# Reading the interface of a minibinder against Bacillus DNA polymerase I

The target, DNA polymerase I from Bacillus, or possibly one domain of it: MKMAVYIQQELRWLAIVTQEPVLIEAFKKGLDVHSQITCQIKGFTYNLFEDIRNYKRETLKETQHHIQQLINKWSDTPECLYILKIYNMKELNSTTIPSLANAFESLRKEMKSIVFGKGIAELKSHSKQGNLSV

The starting 69-residue minibinder: STELLERILRRLERAKKKFVPRAKRILARIKASGDPERYERAKEYFNEIHLMFLRFGAYLRELIKRARQ

This is the structural model for those sequences.
Amino acid sequence: MKMAVYIQQELRWLAIVTQEPVLIEAFKKGLDVHSQITCQIKGFTYNLFEDIRNYKRETLKETQHHIQQLINKWSDTPECLYILKIYNMKELNSTTIPSLANAFESLRKEMKSIVFGKGIAELKSHSKQGNLSV
Amino acid sequence: STELLERILRRLERAKKKFVPRAKRILARIKASGDPERYERAKEYFNEIHLMFLRFGAYLRELIKRARQ
């Protein structure tokens, strides 16, 4: 089953039918909508969340270089200090960035899993409520 | 903060309130035209859309519930 692809198409539908500016802008800019919603709920900054969640881990050299770039970009920002406080971390470094990336992916996956778990099962049980007729 | 999710839910419910009576009016017109195959196909099409409204309504309510915990 390609449930992840199915959810992405349905989130486009949700943006269209609600005309919600946050969702529409996310799709126009090619943002990850699950991450955008997660950030809105948690009060996290989207670009920081995605930069950390997607840090490069293809080669050791690229990983070390990219981690240093993330440290330089974010370390003294209010956005980062907020996240460090929440996760009880002193600083961004080669240990905390991978740890935050794992935590951020877990948050994003939790938001996605709600649709696959309860929502689908509940919609099947409510099929009688969805019957339109005249 | 749950403000975004609550706004999306309100917008979804508003769109459903507009969709349902419009879909019923279209189905009634098709039924009156005396084409039962077209009526059943249109009913299936609109029912799938109605189920999408219900599914996302449940999804958003669950997200709001979890965010409040």

The site is mostly helical. Binder helix 1 crosses target Trp13, Leu14, Thr18 and Glu20 and reaches Ile41. Helix 2 faces target Glu10, Trp13 and the stretch from Glu110 to Lys118. Both meet the target's tail, which ends at Val134.

All structures and binding effects here are computed, and only experiments could confirm them. Each variant mutates the working design, the binder leading at that point.

## Around target Trp13 and Val22

The first variant combines leucine 4 to histidine, asparagine 47 to tryptophan, methionine 52 to phenylalanine and leucine 63 to isoleucine. It comes out far behind in the prediction. The original residues touch scattered sites, including target Val22, Asn131, Trp13 and Met111. The variant cannot be placed reliably, so the cause is unresolved.

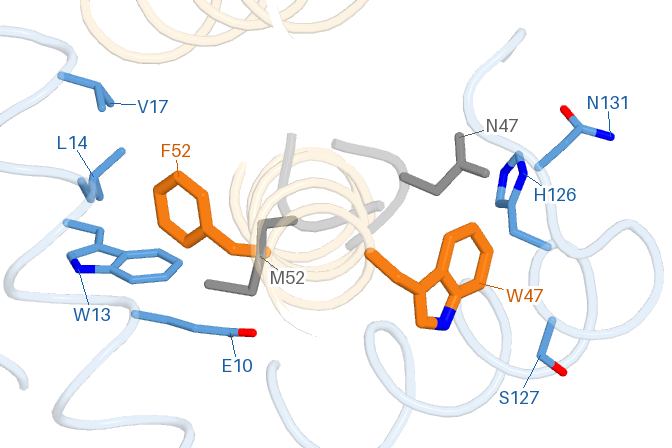
Methionine 52 to phenylalanine and asparagine 47 to tryptophan, old side chains gray and new orange, with target Trp13 and Asn131 in blue. Each close-up shows one of several predicted models, with close polar atoms joined by dashes; the discussion ignores those that don't recur across predictions.

Leucine 12 to glutamine with alanine 28 to glycine also falls far behind. Binder Leu12 rests against target Trp13 and Thr18, while Ala28 only grazes the tail. No dependable complex emerges; glutamine may spoil a hydrophobic contact, and glycine may loosen the helix.

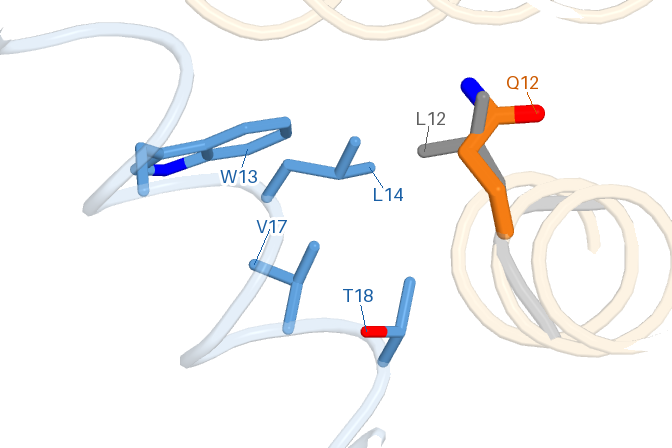
Leucine 12 to glutamine beside target Trp13 and Thr18.

Leucine 4 to phenylalanine comes out ahead and enters the working design. The ring keeps leucine's contacts with target Glu20, Val22 and Gln40 and here also reaches Ile37. A larger nonpolar side chain probably fills this patch better.

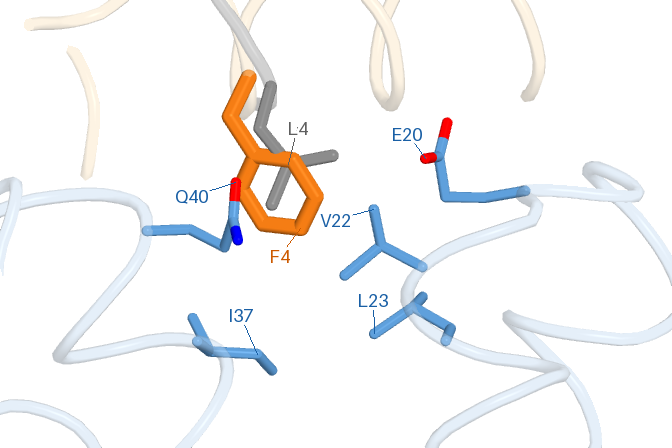
Leucine 4 to phenylalanine among target Val22, Ile37 and Gln40.

## The central helices and the target's tail

Lysine 43 to tryptophan, histidine 50 to tyrosine, phenylalanine 56 to methionine and tyrosine 59 to tryptophan together move ahead in the prediction, and all are carried forward. Binder Tyr59 touched target Val115 and Gly119; tryptophan spreads across Leu11, Leu14, Ile37, Met111, Ile114 and Val115. Binder Met56 gives up target Leu11, Trp43 retains target Leu132, and Tyr50 hydrogen-bonds to target Asn131 instead of Gly130. Greater hydrophobic burial is plausible, but no mutation is isolated.

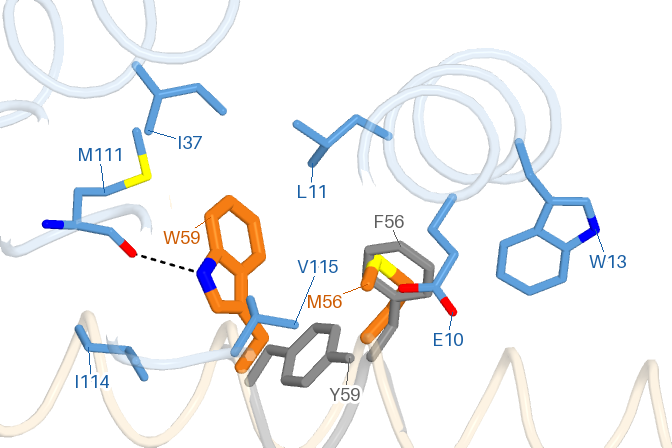
Tyrosine 59 to tryptophan and phenylalanine 56 to methionine near target Leu11, Trp13 and Val115.

Lysine 24 to methionine comes out behind. It keeps target Leu132 but loses Val134, and the hydrogen bonds from binder Lys31 and Tyr50 to the tail disappear. Lysine may help position this loop.

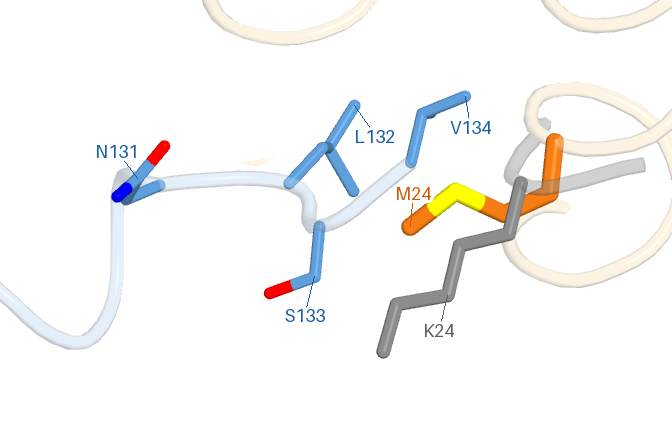
Lysine 24 to methionine beside target Leu132 and Val134.

## The hydrophobic patch and its charged borders

Isoleucine 8 to lysine with leucine 12 to threonine lands far behind. The original pair covers target Trp13, Leu14 and Leu23, among others, and the variant has no trustworthy placement. As with glutamine at binder position 12, polar groups seem poorly suited to this surface.

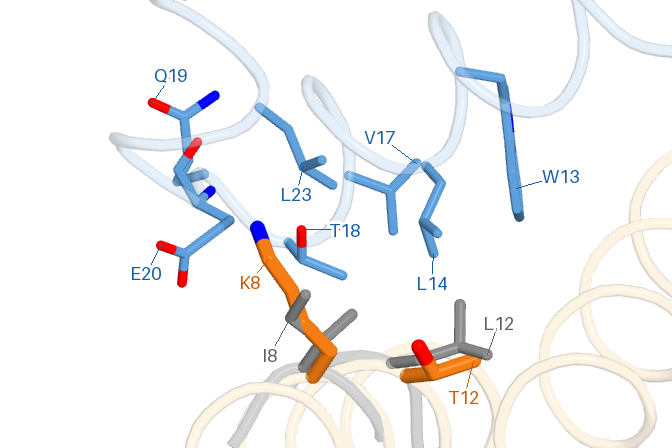
Isoleucine 8 to lysine and leucine 12 to threonine, overlaid on the earlier pose near target Trp13 and Leu14.

Arginine 7 to histidine, lysine 31 to alanine, glutamate 62 to tyrosine and alanine 67 to proline put the next variant far behind. Salt bridges to target Glu20 and Lys118 vanish, along with a hydrogen bond to the Val134 backbone. Proline may also disturb the end of helix 2.

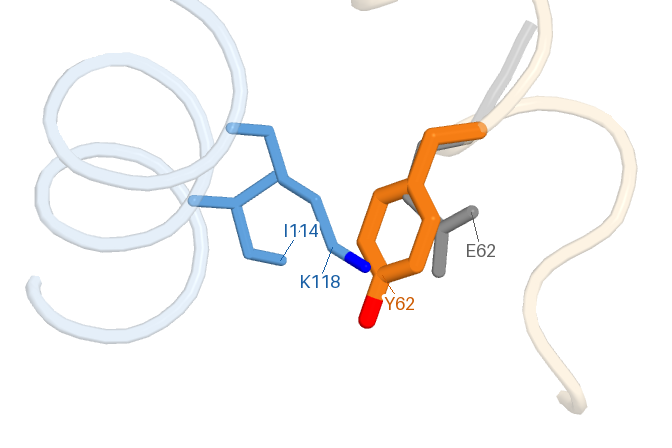
Glutamate 62 to tyrosine beside target Ile114 and Lys118.

Methionine 52 to arginine with arginine 66 to tyrosine comes out ahead, and both join the working design. Binder Arg52 still lies against target Glu10 and Trp13 but adds a salt bridge to the glutamate. Binder Tyr66 exchanges a salt bridge with target Glu110 for a hydrogen bond, keeps Ile114 and reaches Ile41. Each offers a carbon-rich body and a polar tip, which may suit these mixed surfaces.

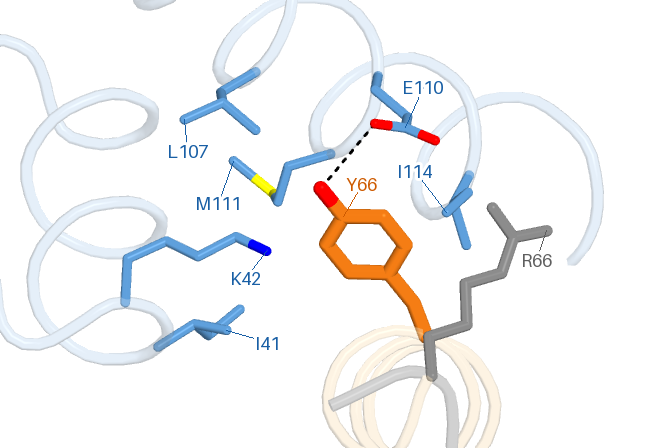
Arginine 66 to tyrosine among target Ile41, Glu110 and Ile114.

The prediction puts tryptophan 59 to arginine with tyrosine 66 to lysine behind. Binder Trp59, whose modelled contacts have by now narrowed to target Val115, gives way to a salt bridge with target Glu10. Binder Lys66 pairs with target Glu110 but leaves Ile41 and Ile114. The new charge pairs apparently do not repay the lost nonpolar contact.

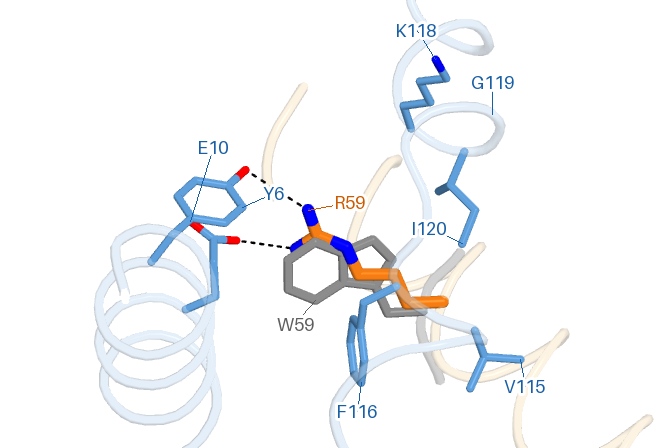
Tryptophan 59 to arginine near target Glu10 and Val115.

Phenylalanine 4 to glutamine drops far behind. The ring's contacts with target Glu20, Val22, Leu23 and Gln40 are replaced by a hydrogen bond to Gln40. This lone mutation suggests that nonpolar bulk matters more here than a polar bond.

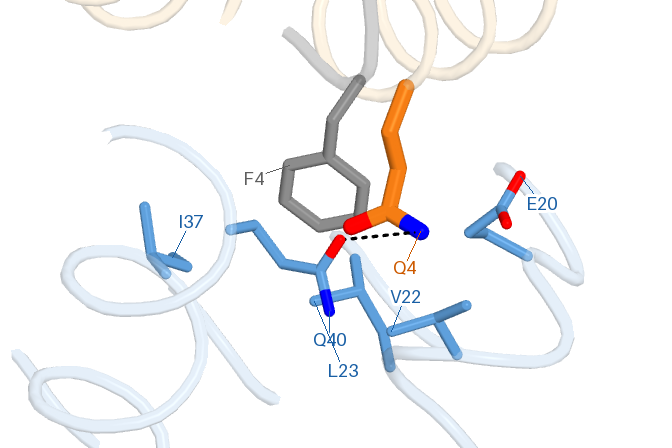
Phenylalanine 4 to glutamine near target Val22, Leu23 and Gln40.

## Along binder helix 2

Tyrosine 39 to phenylalanine, phenylalanine 46 to leucine, tyrosine 50 to histidine and arginine 52 to methionine come out behind together. The first two leave their contacts unchanged, while binder His50 shifts from target Asn131 to Gly130 and Leu132. Binder Met52 cannot form the salt bridge to target Glu10, a possible contributor.

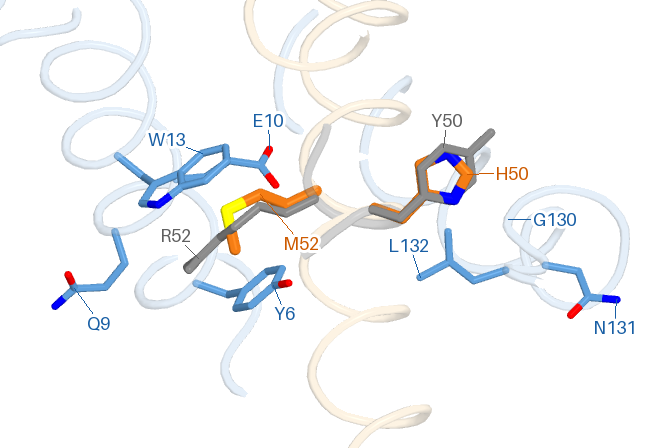
Tyrosine 50 to histidine and arginine 52 to methionine near target Glu10, Trp13 and Asn131.

Tryptophan 59 to arginine with glutamate 62 to arginine finishes about level and is not adopted. This time binder Arg59 keeps target Val115 while adding a salt bridge to Glu10 and a hydrogen bond to Tyr6. Binder position 62 goes from touching target Lys118 to hydrogen-bonding with its backbone and that of Gly119. Tryptophan therefore seems replaceable in some settings.

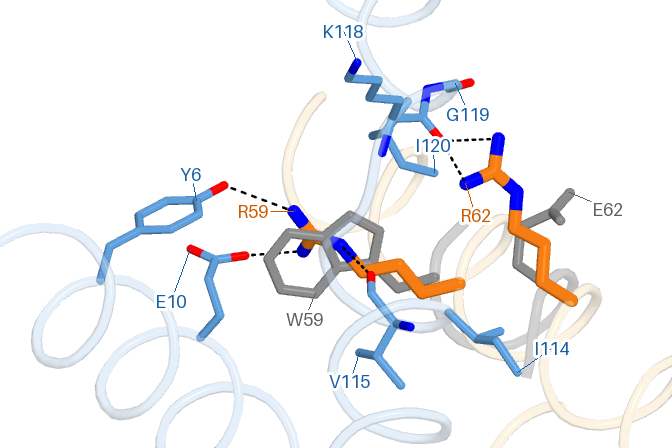
Tryptophan 59 to arginine and glutamate 62 to arginine near target Glu10, Val115 and Lys118.

## The binder's ends and their surroundings

Alanine 67 to valine falls behind. Both residues touch target Ile41, but distant contacts with target Thr18 and Val134 are lost. The local contact does not explain the result, though valine's branching generally suits helices less well.

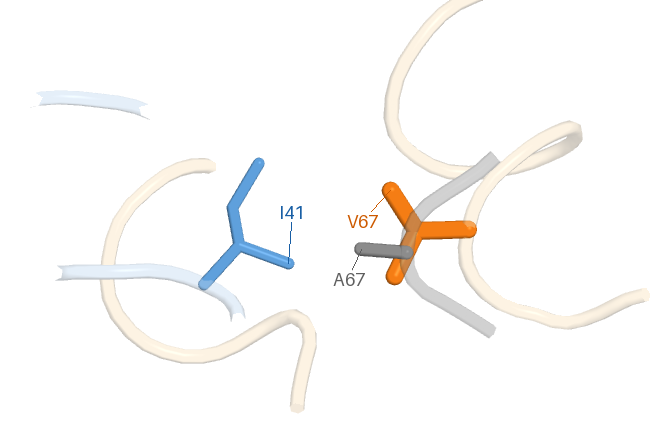
Alanine 67 to valine beside target Ile41.

Leucine 5 to phenylalanine with glutamate 62 to asparagine also trails in the prediction. Binder Phe5 adds target Ile37 to its Ile41 contact, and binder Asn62 stays against target Lys118. However, binder Ser1 loses its backbone hydrogen bond to target Ile41, perhaps because the ring displaces the chain's start.

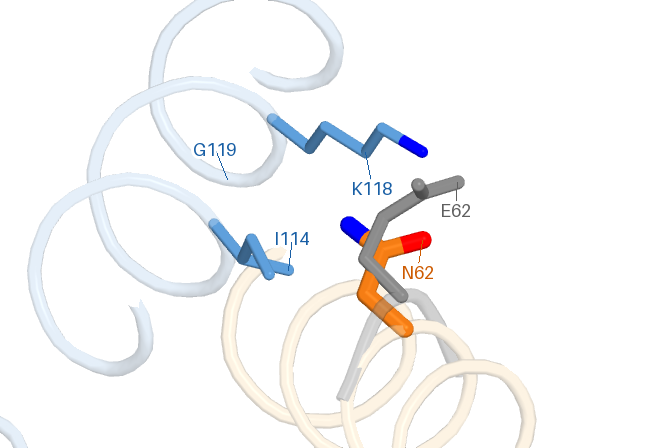
Glutamate 62 to asparagine near target Lys118.

Phenylalanine 4 to tyrosine with arginine 52 to methionine comes out far behind. Binder Tyr4 hydrogen-bonds to target Gln36 but leaves Glu20 and Leu23, and binder Met52 loses target Glu10. The hydroxyl may pull the ring out of place, although the two effects cannot be separated.

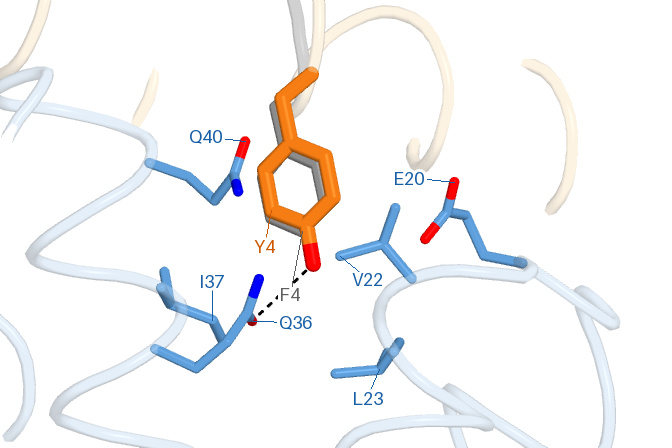
Phenylalanine 4 to tyrosine near target Val22, Gln36 and Gln40.

Tryptophan 43 to lysine, tyrosine 50 to histidine, methionine 56 to alanine and tyrosine 66 to arginine roughly tie with the working design, which stays. Binder Ala56 only skims target Trp13 and Leu14, and binder Lys43 moves from target Leu132 to Ser133. Binder His50 and Arg66 regain their bonds to target Gly130 and Glu110, respectively. Either these positions are tolerant, or gains offset losses.

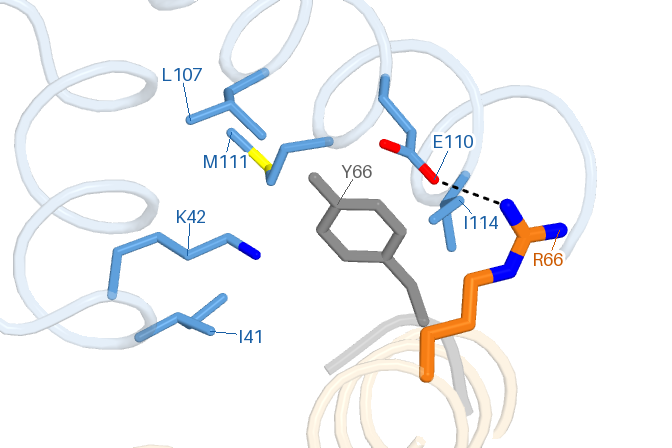
Tyrosine 66 to arginine near target Glu110 and Ile114.

Alanine 67 to isoleucine comes out behind. Like valine, it finds no partner beyond target Ile41, while contacts with target Thr18 and the tail are lost. Branched bulk here may nudge the whole binder.

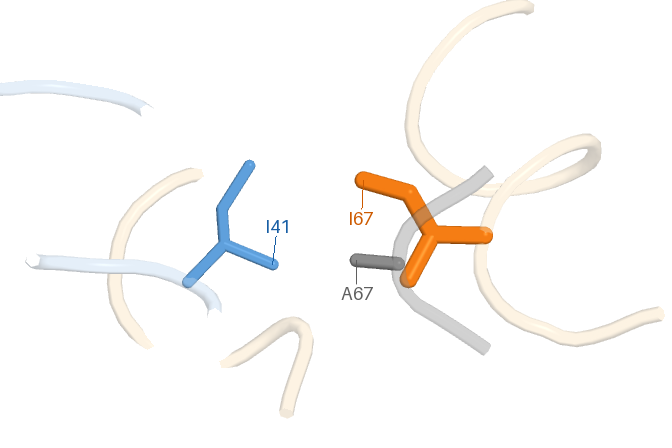
Alanine 67 to isoleucine beside target Ile41.

## The whole interface

The best design overall comes out far ahead of the start, with a confidently predicted interface. It carries Phe4, Trp43, Tyr50, Arg52, Met56, Trp59 and Tyr66.

Its sequence: STEFLERILRRLERAKKKFVPRAKRILARIKASGDPERYERAWEYFNEIYLRFLRMGAWLRELIKYARQ

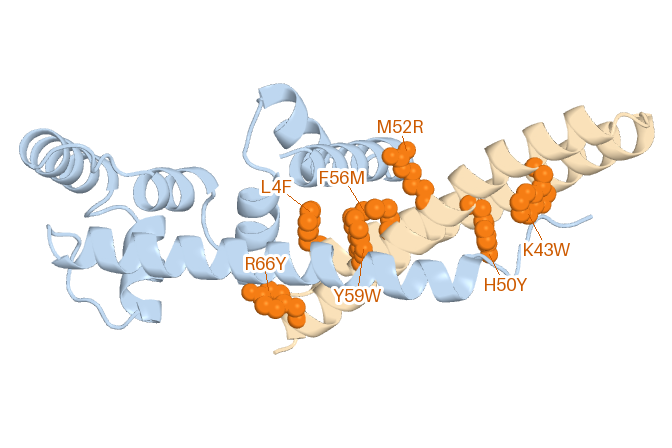
The final complex, target pale blue and binder pale orange, with changed side chains as orange spheres.

On binder helix 1, the predictions favor a nonpolar face: phenylalanine at 4, the only gain isolated by a single mutation, and aliphatic residues at 8 and 12 over target Trp13, Leu14 and Thr18. They also favor keeping binder Arg7 and Arg11 beside target Glu20, and binder Lys24 at the tail.

On helix 2, they favor arginine at 52 facing target Glu10, though it is never tested alone, and a small alanine at 67. Aromatics at 59 and 66 suit target Val115 and Ile114, but arginine can match either in some combinations, and binder positions 43, 50 and 56 appear adaptable. The predictions argue against polar residues at 4, 8 and 12, branched ones at 67, and giving up hydrophobic contact merely to gain a hydrogen bond or salt bridge.